# Side-chain chemistry at a minibinder interface with a DUF6881 protein

The site on this bacterial DUF6881 domain-containing protein poses a mixed chemical problem. Its strands present aliphatic and aromatic side chains, while the neighbouring loops carry many charges, mostly acidic. A binder must cover nonpolar surface while compensating any polar groups that it strips of water.

Here a 68-residue minibinder is altered by residue swaps, and each design is compared with the incumbent, the best design so far. All structures and binding outcomes come from computation, with no experimental measurement behind them.

Target sequence: MNYILVEWIHDLPDEPSLLLSELDQQQNEVRKIEVFPNGKVGYASSGFEVGGTRLSIEPIPDLNEIASDPQFKPRYISKEEFEKFWNENVIR

Starting binder sequence: QNYSILYLMAPILKKGPVLADEGIDTFDEFFEKFKAEFGSEPETERRIKIAVPAALKKIEEARAAAAQ

Co-folded model of the target and the binder:
């Protein structure tokens, strides 16, 4: 599994400003967290979706492709970093 | 069906110059083309509306540079 965090720089209130994904070897999302400008959090895994967040039906592009648009600032993160976000936001 | 903005942006930016060479280079033309490709679900349409201006801006910049 690879774990990524993407900052999305925009002024849109209804789109996430932070996207975190757990990716399999084919770059398919297995778990996803979206943080919105108002502080609300959406999340998804296989079998459930909360806050309007859904797993992408297509693989996530390589980070180099994502970074080709300066609106996006992607980076790899550790599993531990992802789990911290997940546990802080999914358990309520 | 849902498409991540990360998935949509890359192909729209790559296809934009090719479409522009074929004479397809307005917002409405791009929006209809990509809506037909990715679907018309409201969330997908909103994200196409975000990606299309970025593609058009890159095409305009490239044309301006080539004209100089």
């Amino acid at each position: 599994m690879n774990y990524i965090l993407v900052e999305w720089i925009h002024d849109l209130p209804d789109e996430p400003s932070l996207l975190l994904s757990e990716l399999d070897q084919q770059q398919n999302e297995v778990r996803k967290i979206e943080v919105f400008p108002n502080g609300k959090v959406g999340y998804a895994s296989s079998g459930f979706e909360v806050g309007g967040t859904r797993l992408s039906i297509e693989p996530i592009p390589d980070l180099n492709e994502i970074a080709s648009d300066p609106q996006f600032k992607p980076r790899y993160i550790s599993k531990e970093e992802f789990e911290k976000f997940w546990n802080e936001n999914v358990i309520r | 069906q849902n498409y991540s903005i990360l998935y949509l942006m890359a192909p729209i930016l790559k296809k934009g110059p090719v479409l522009a060479d074929e004479g397809i280079d307005t917002f409405d033309e791009f929006f209809e083309k990509f809506k037909a490709e990715f679907g018309s679900e409201p969330e997908t349409e909103r994200r196409i509306k975000i990606a299309v201006p970025a593609a058009l801006k890159k095409i305009e910049e490239a044309r301006a540079a080539a004209a100089q």

In the starting model, the binder's N-terminal loop lies along the target loop from Arg54 to Glu58. Binder helix 1 meets target Val6, Trp8, Ile66 and Phe72, and helix 3 brings two arginines to target Glu15. All swaps are in the binder.

## Helices 1 and 3

The swap p.Lys58Glu seems to leave predicted affinity intact. Binder Lys58, in helix 3, only grazes target Ser68, and the glutamate has no lasting contact. The position is probably too peripheral for a charge reversal to matter, and the starting design remains the incumbent.

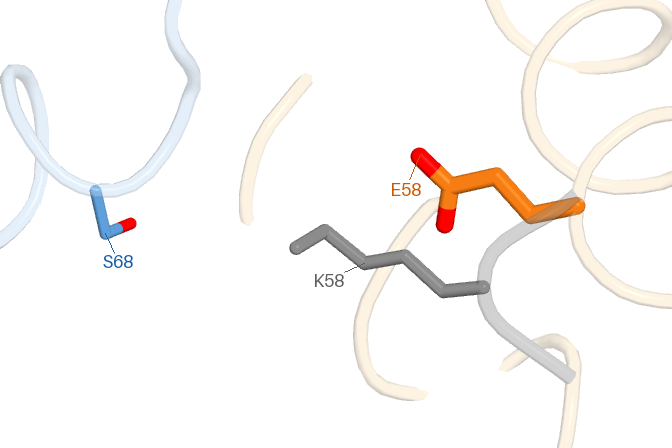
The p.Lys58Glu swap, with the old side chain in gray, the new one in orange and target Ser68 in blue. In every panel, a dashed line is a polar contact in that particular model; the text goes by what most predictions agree on, which may be fewer bonds.

In our calculations, p.Ile5Met is predicted to leave binding about the same. Binder Ile5, in helix 1, rests against target Trp8 and Phe72, whereas methionine keeps only Trp8. Binder Met9 also loses its contact with target Asp69. A nonpolar side chain against Trp8 may be sufficient here, but the swap is not retained.

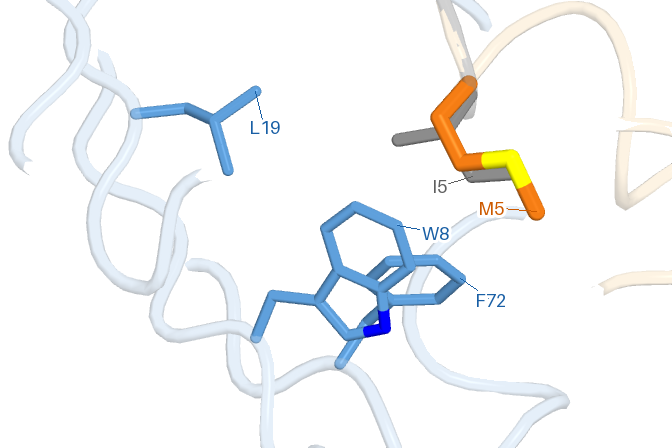
The p.Ile5Met swap beside target Trp8, Leu19 and Phe72.

The p.Ala54Val variant, modelled in complex with the target, is seemingly no different as a binder. At this helix 3 position, alanine and valine both just brush target Asp69 and Gln71. The added nonpolar bulk apparently finds little use beside these polar residues, and alanine stays.

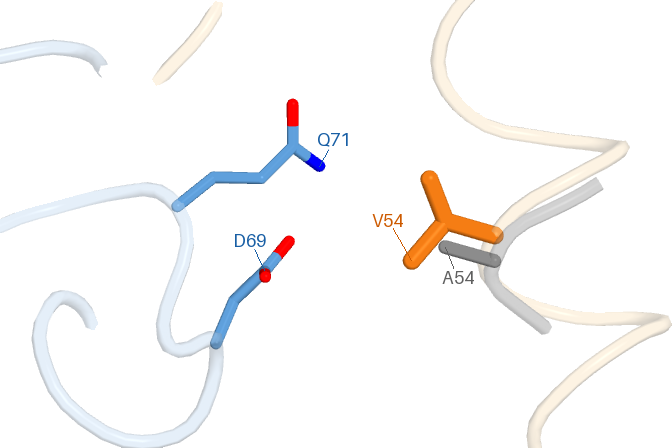
The p.Ala54Val swap near target Asp69 and Gln71.

Consider p.Pro11Lys, which is predicted to improve binding greatly. Neither residue makes a sustained contact with the target, so direct contacts do not explain the gain. Position 11 lies in binder helix 1, where proline cannot donate a backbone hydrogen bond. Lysine may favor a more regular helix, and its charge may suit the acidic site at a distance. This design becomes the incumbent.

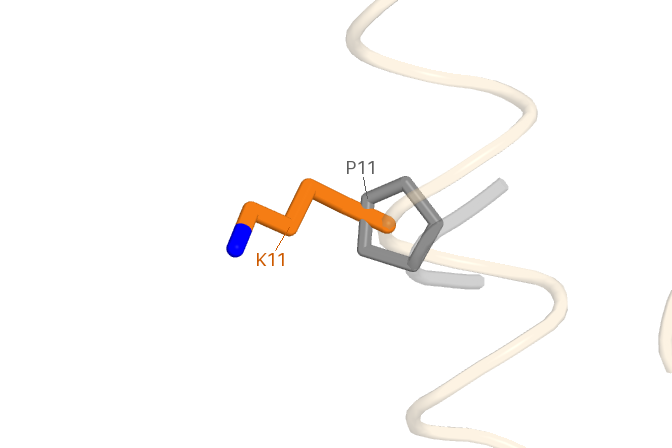
The p.Pro11Lys swap, with no target residue close enough to draw.

## The nonpolar patch and the Glu15 loop

The combination p.Gln1Tyr/p.Leu6Arg/p.Lys14Glu seems to diminish predicted affinity sharply. In the incumbent, binder Gln1 touches target Ile57, binder Leu6 sits against target Val6, Ile66 and Phe72, and binder Lys14 forms a salt bridge with target Glu65. The variant cannot be placed reliably on the target, so its contacts are unknown. A charge in the nonpolar patch and repulsion from Glu65 are both plausible costs, but cannot be separated. The incumbent stands.

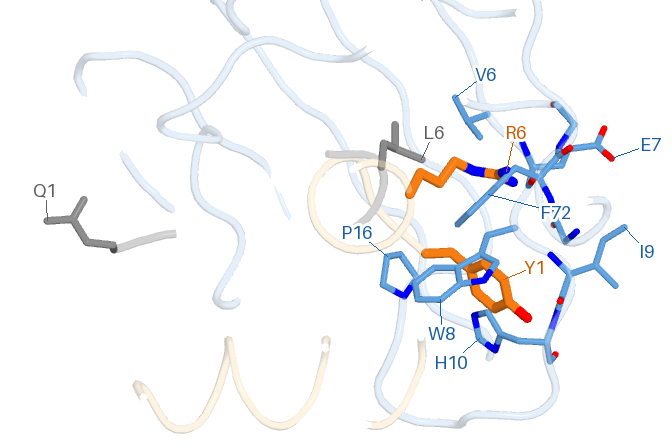
The p.Leu6Arg and p.Gln1Tyr swaps laid onto the earlier design's pose, with target residues including Val6, Trp8 and Phe72.

In the modelling, p.Leu6Tyr/p.Glu43Asp/p.Arg47Lys is predicted to weaken binding greatly. Binder Tyr6 keeps leucine's partners, adds target Leu19 and Ile60, and hydrogen bonds to target Ser21. In helix 3, however, the shorter Asp43 loses the salt bridge to target Arg54. Binder Lys47 only skims target Glu15, whereas arginine lies against it and pairs with both Glu15 and Glu34. Conserving charge thus need not conserve a salt bridge, although no single swap can be blamed. None is kept.

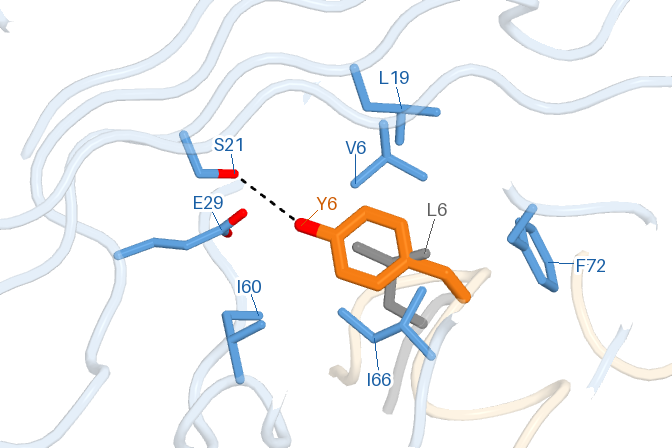
The p.Leu6Tyr swap among target Val6, Leu19, Ser21, Ile60, Ile66 and Phe72.

The p.Arg46Gln variant, modelled with the target, is seemingly a far weaker binder. Binder Arg46, in helix 3, forms a salt bridge with target Glu15, while neutral glutamine finds no stable partner. Binder Glu41 also loses its bridge to target Arg54, and binder Arg47 no longer packs against Glu15. This lone swap suggests that the charge pair helps position neighbouring contacts. Arginine stays.

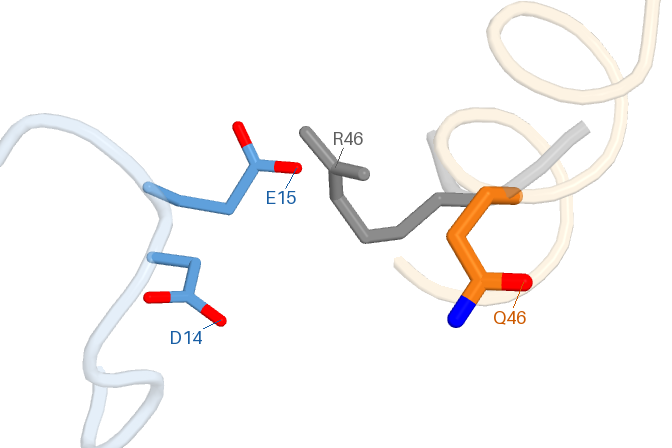
The p.Arg46Gln swap beside target Asp14 and Glu15.

Consider p.Leu6Phe, which is expected to leave binding much as it is. The ring retains target Val6, Ile66 and Phe72 and also reaches Leu19, Ile60 and Pro61. The patch appears to have room for a larger nonpolar side chain, yet leucine may already supply most of the useful burial. The incumbent keeps Leu6.

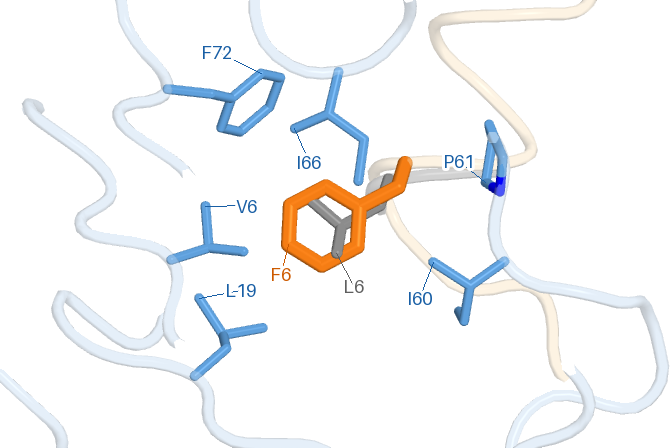
The p.Leu6Phe swap among target Val6, Leu19, Ile60, Pro61, Ile66 and Phe72.

## The target surface from Arg54 to Glu65

The combination p.Asn2Glu/p.Tyr3Ser/p.Lys14Arg seems to diminish computed affinity. Binder Asn2 hydrogen bonds to the backbone of target Arg54 and Leu55. Glutamate, whose charged side chain has no donor, loses these bonds but keeps the packing against Arg54 and the main-chain bond with target Ile57. Binder Ser3 trades tyrosine's packing against target Ile57 and Glu58 for a hydrogen bond to Glu58, while binder Arg14 preserves the bridge to target Glu65.

Binder Ser4 also loses its backbone hydrogen bond to target Ser56, and binder Arg47 its packing against target Glu15. A looser N-terminal loop is a plausible cause, and the design is set aside.

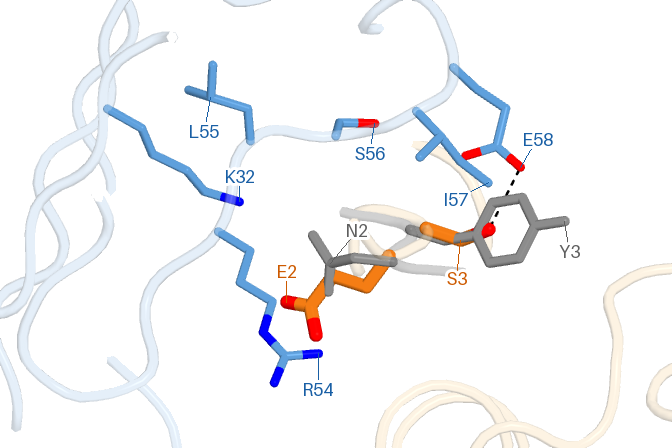
The p.Asn2Glu and p.Tyr3Ser swaps along target Arg54, Leu55, Ser56, Ile57 and Glu58.

In our calculations, p.Tyr7Ile is predicted to weaken binding. Binder Tyr7, in helix 1, lies against target Glu58, and isoleucine adds target Ile60 and Pro61. Glu58 also gains a hydrogen bond from binder Tyr3 and a salt bridge with binder Lys11. However, the links from binder Ser4 to target Ser56 and from binder Glu41 to target Arg54 disappear. The branched side chain may shift the binder at a net cost, and tyrosine stays.

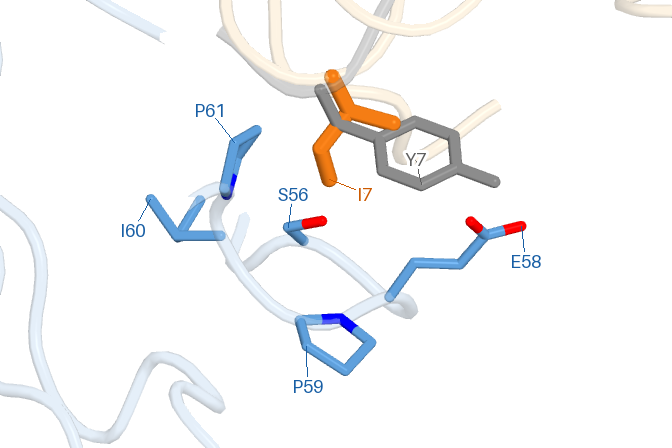
The p.Tyr7Ile swap near target Ser56, Glu58, Ile60 and Pro61.

The p.Lys14Arg variant, modelled in the complex, seemingly binds about as well as the incumbent. Either cation pairs with target Glu65 from helix 1, and lysine is retained. Because this swap is neutral alone, the earlier decline with p.Asn2Glu/p.Tyr3Ser/p.Lys14Arg probably arises from one or both loop swaps.

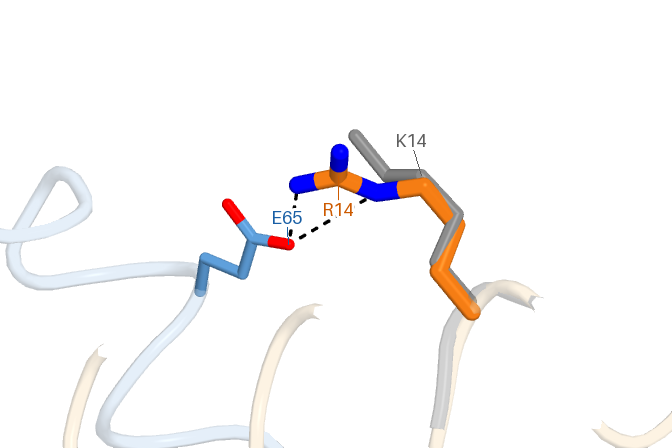
The p.Lys14Arg swap beside target Glu65.

## Helix 2 and the contact face of helices 1 and 3

Consider p.Phe30Leu/p.Lys33Tyr/p.Glu43Lys, which is predicted to improve binding. Binder positions 30 and 33, in helix 2, have no persistent target contact before or after. In helix 3, position 43 exchanges a salt bridge with target Arg54 for a hydrogen bond to the backbone of target Gly52. Lysine may better suit a mostly acidic site, or the helix 2 swaps may help the binder's own fold; the contributions are unresolved. All three join p.Pro11Lys in the new incumbent.

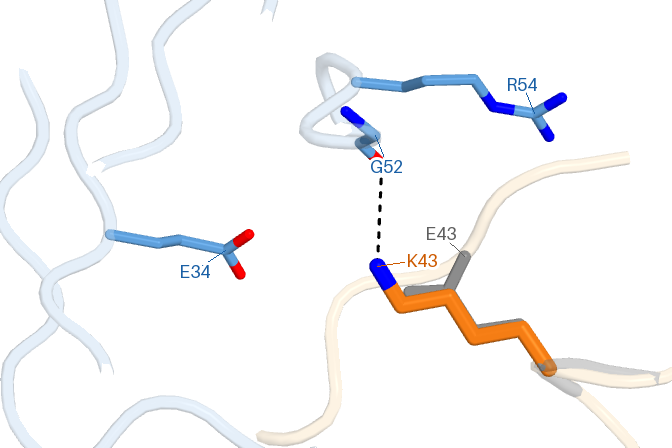
The p.Glu43Lys swap near target Glu34, Gly52 and Arg54.

The combination p.Leu6Phe/p.Arg47Met/p.Ile50Val seems to reduce predicted affinity greatly. Binder Phe6 again spreads across the nonpolar patch, but uncharged Met47 loses the bridges to target Glu15 and Glu34. Binder Ile50 fits against target Trp8, Leu12 and Glu15, whereas the smaller valine only grazes Trp8, Leu12 and Gln71. Binder Leu13 also loses target Asp69. Since p.Leu6Phe alone is neutral in the previous incumbent, the helix 3 swaps are the likelier cause. None is carried forward.

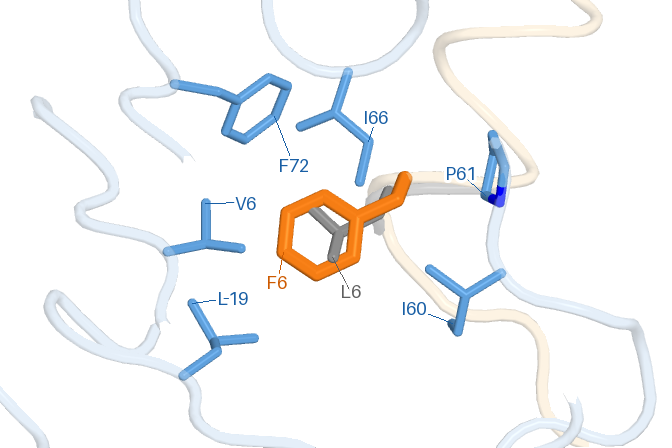
The p.Leu6Phe swap in this combination, with target Val6, Leu19, Ile60, Pro61, Ile66 and Phe72.

## The binder loops and helix 1

In the modelling, p.Gln1Met/p.Asn2Lys/p.Met9Leu is predicted to weaken binding severely. Binder Met1 gives up glutamine's contact with target Ile57 and merely brushes target Arg54. Binder Lys2 touches Ile57 but loses asparagine's packing against Arg54 and all its hydrogen bonds to the target backbone. In helix 1, Leu9 meets target Phe72 as methionine does. The lost contacts point toward the N-terminal loop without isolating a swap, and the incumbent stands.

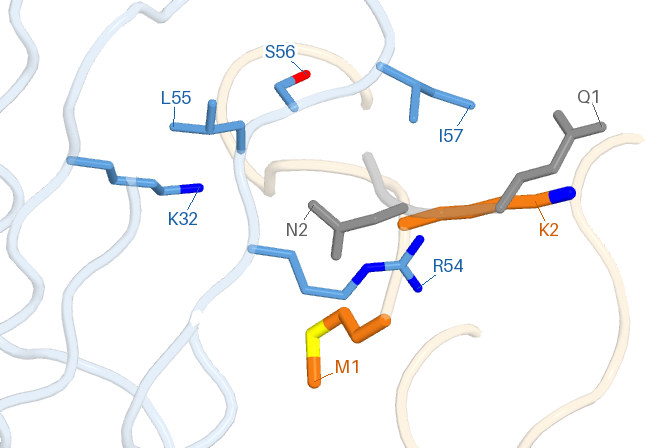
The p.Asn2Lys and p.Gln1Met swaps near target Arg54, Leu55, Ser56 and Ile57.

The p.Leu6Tyr/p.Met9Leu/p.Glu41Asp variant, modelled with the target, is seemingly a much weaker binder. Binder Tyr6 adds target Ile60 and Pro61 to leucine's partners, this time without a hydrogen bond to target Ser21. Binder Leu9 keeps target Phe72 and adds Asp69, while the shorter loop residue Asp41 loses the bridge to target Arg54. Binder Ala10 and Leu13 lose target Pro61 and Asp69, respectively. An unsatisfied hydroxyl, a displaced helix or the missing bridge could each contribute. The design is not retained.

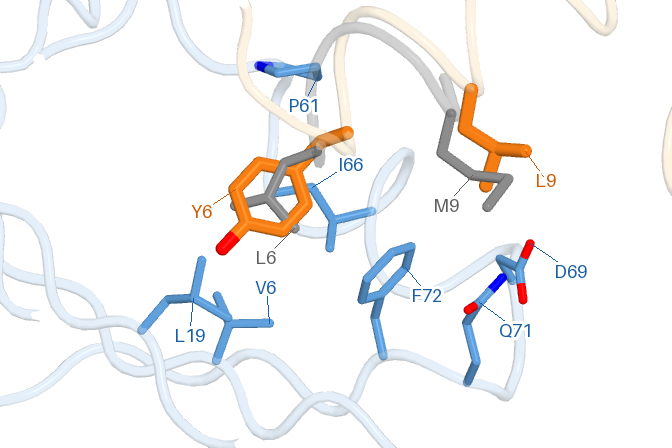
The p.Leu6Tyr and p.Met9Leu swaps among target Val6, Pro61, Ile66, Asp69 and Phe72.

## The periphery in helices 2 and 3

Consider p.Ala36Lys, which is expected to worsen binding. Neither residue at this helix 2 position holds a target contact, so the contacts leave the decline unexplained. A long, charged side chain might disturb the binder's own packing. Alanine stays.

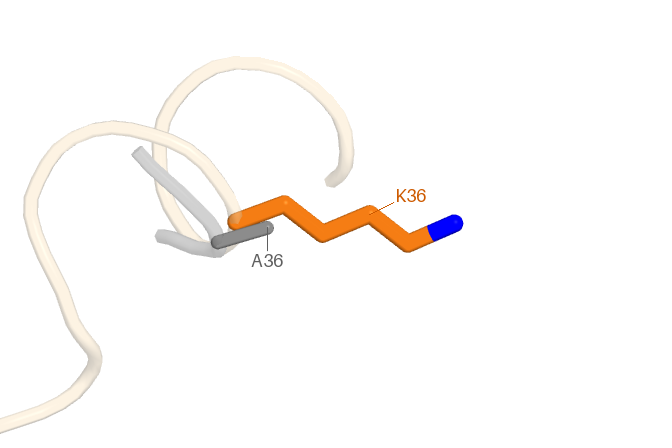
The p.Ala36Lys swap, with no target residue near enough to show.

The swap p.Pro53Glu seems to leave computed affinity intact. Neither residue engages the target steadily from this position in helix 3. Replacing a helical proline therefore brings no automatic gain, and the incumbent is unchanged.

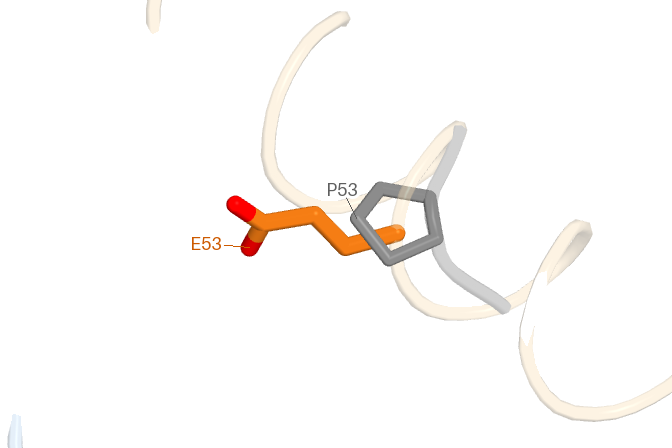
The p.Pro53Glu swap, with no target residue within drawing range.

## The whole interface

The best design overall is p.Pro11Lys/p.Phe30Leu/p.Lys33Tyr/p.Glu43Lys. It is predicted to bind far better than the starting design, and its interface is modelled with confidence.

Final binder sequence: QNYSILYLMAKILKKGPVLADEGIDTFDELFEYFKAEFGSEPKTERRIKIAVPAALKKIEEARAAAAQ

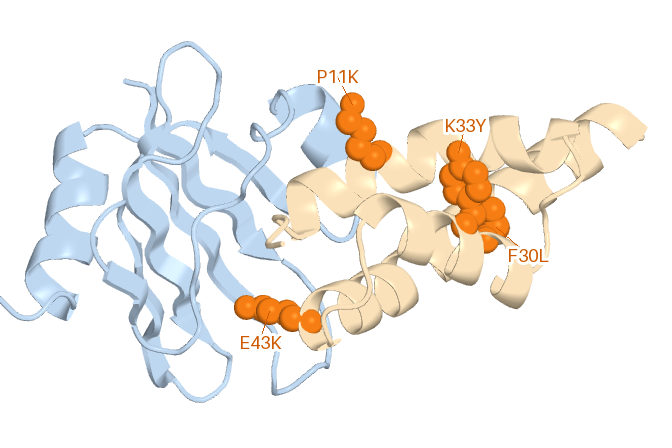
The final complex, with the target in pale blue, the binder in pale orange and side chains that differ from the start as orange spheres.

The predictions favor nonpolar packing flanked by well-placed polar contacts. Binder position 6 suits leucine or phenylalanine against target Val6, Ile66 and Phe72, and position 5 suits isoleucine or methionine against target Trp8. Binder Met9 and Ile50 extend this surface over target Phe72, Trp8 and Leu12. Along the target's Arg54 to Glu58 loop, the favored binder uses Asn2 and Ser4 for hydrogen bonds involving backbone groups, and Tyr3 and Tyr7 for aromatic packing.

Among charged contacts, the clearest preference is for binder Arg46 opposite target Glu15. The best design also pairs binder Arg47 with target Glu15 and Glu34, binder Glu41 with target Arg54, and binder Lys43 with the backbone of target Gly52. Away from direct contact, the predictions strongly favor lysine over proline at binder position 11.

The single swaps to avoid on this evidence are glutamine at binder position 46, isoleucine at 7 and lysine at 36. Combined swaps argue more tentatively against replacing Asn2 or Arg47, shortening Glu41 or Ile50, and placing arginine or tyrosine at position 6. Overall, the predictions favor keeping the polar network intact over adding further nonpolar contact.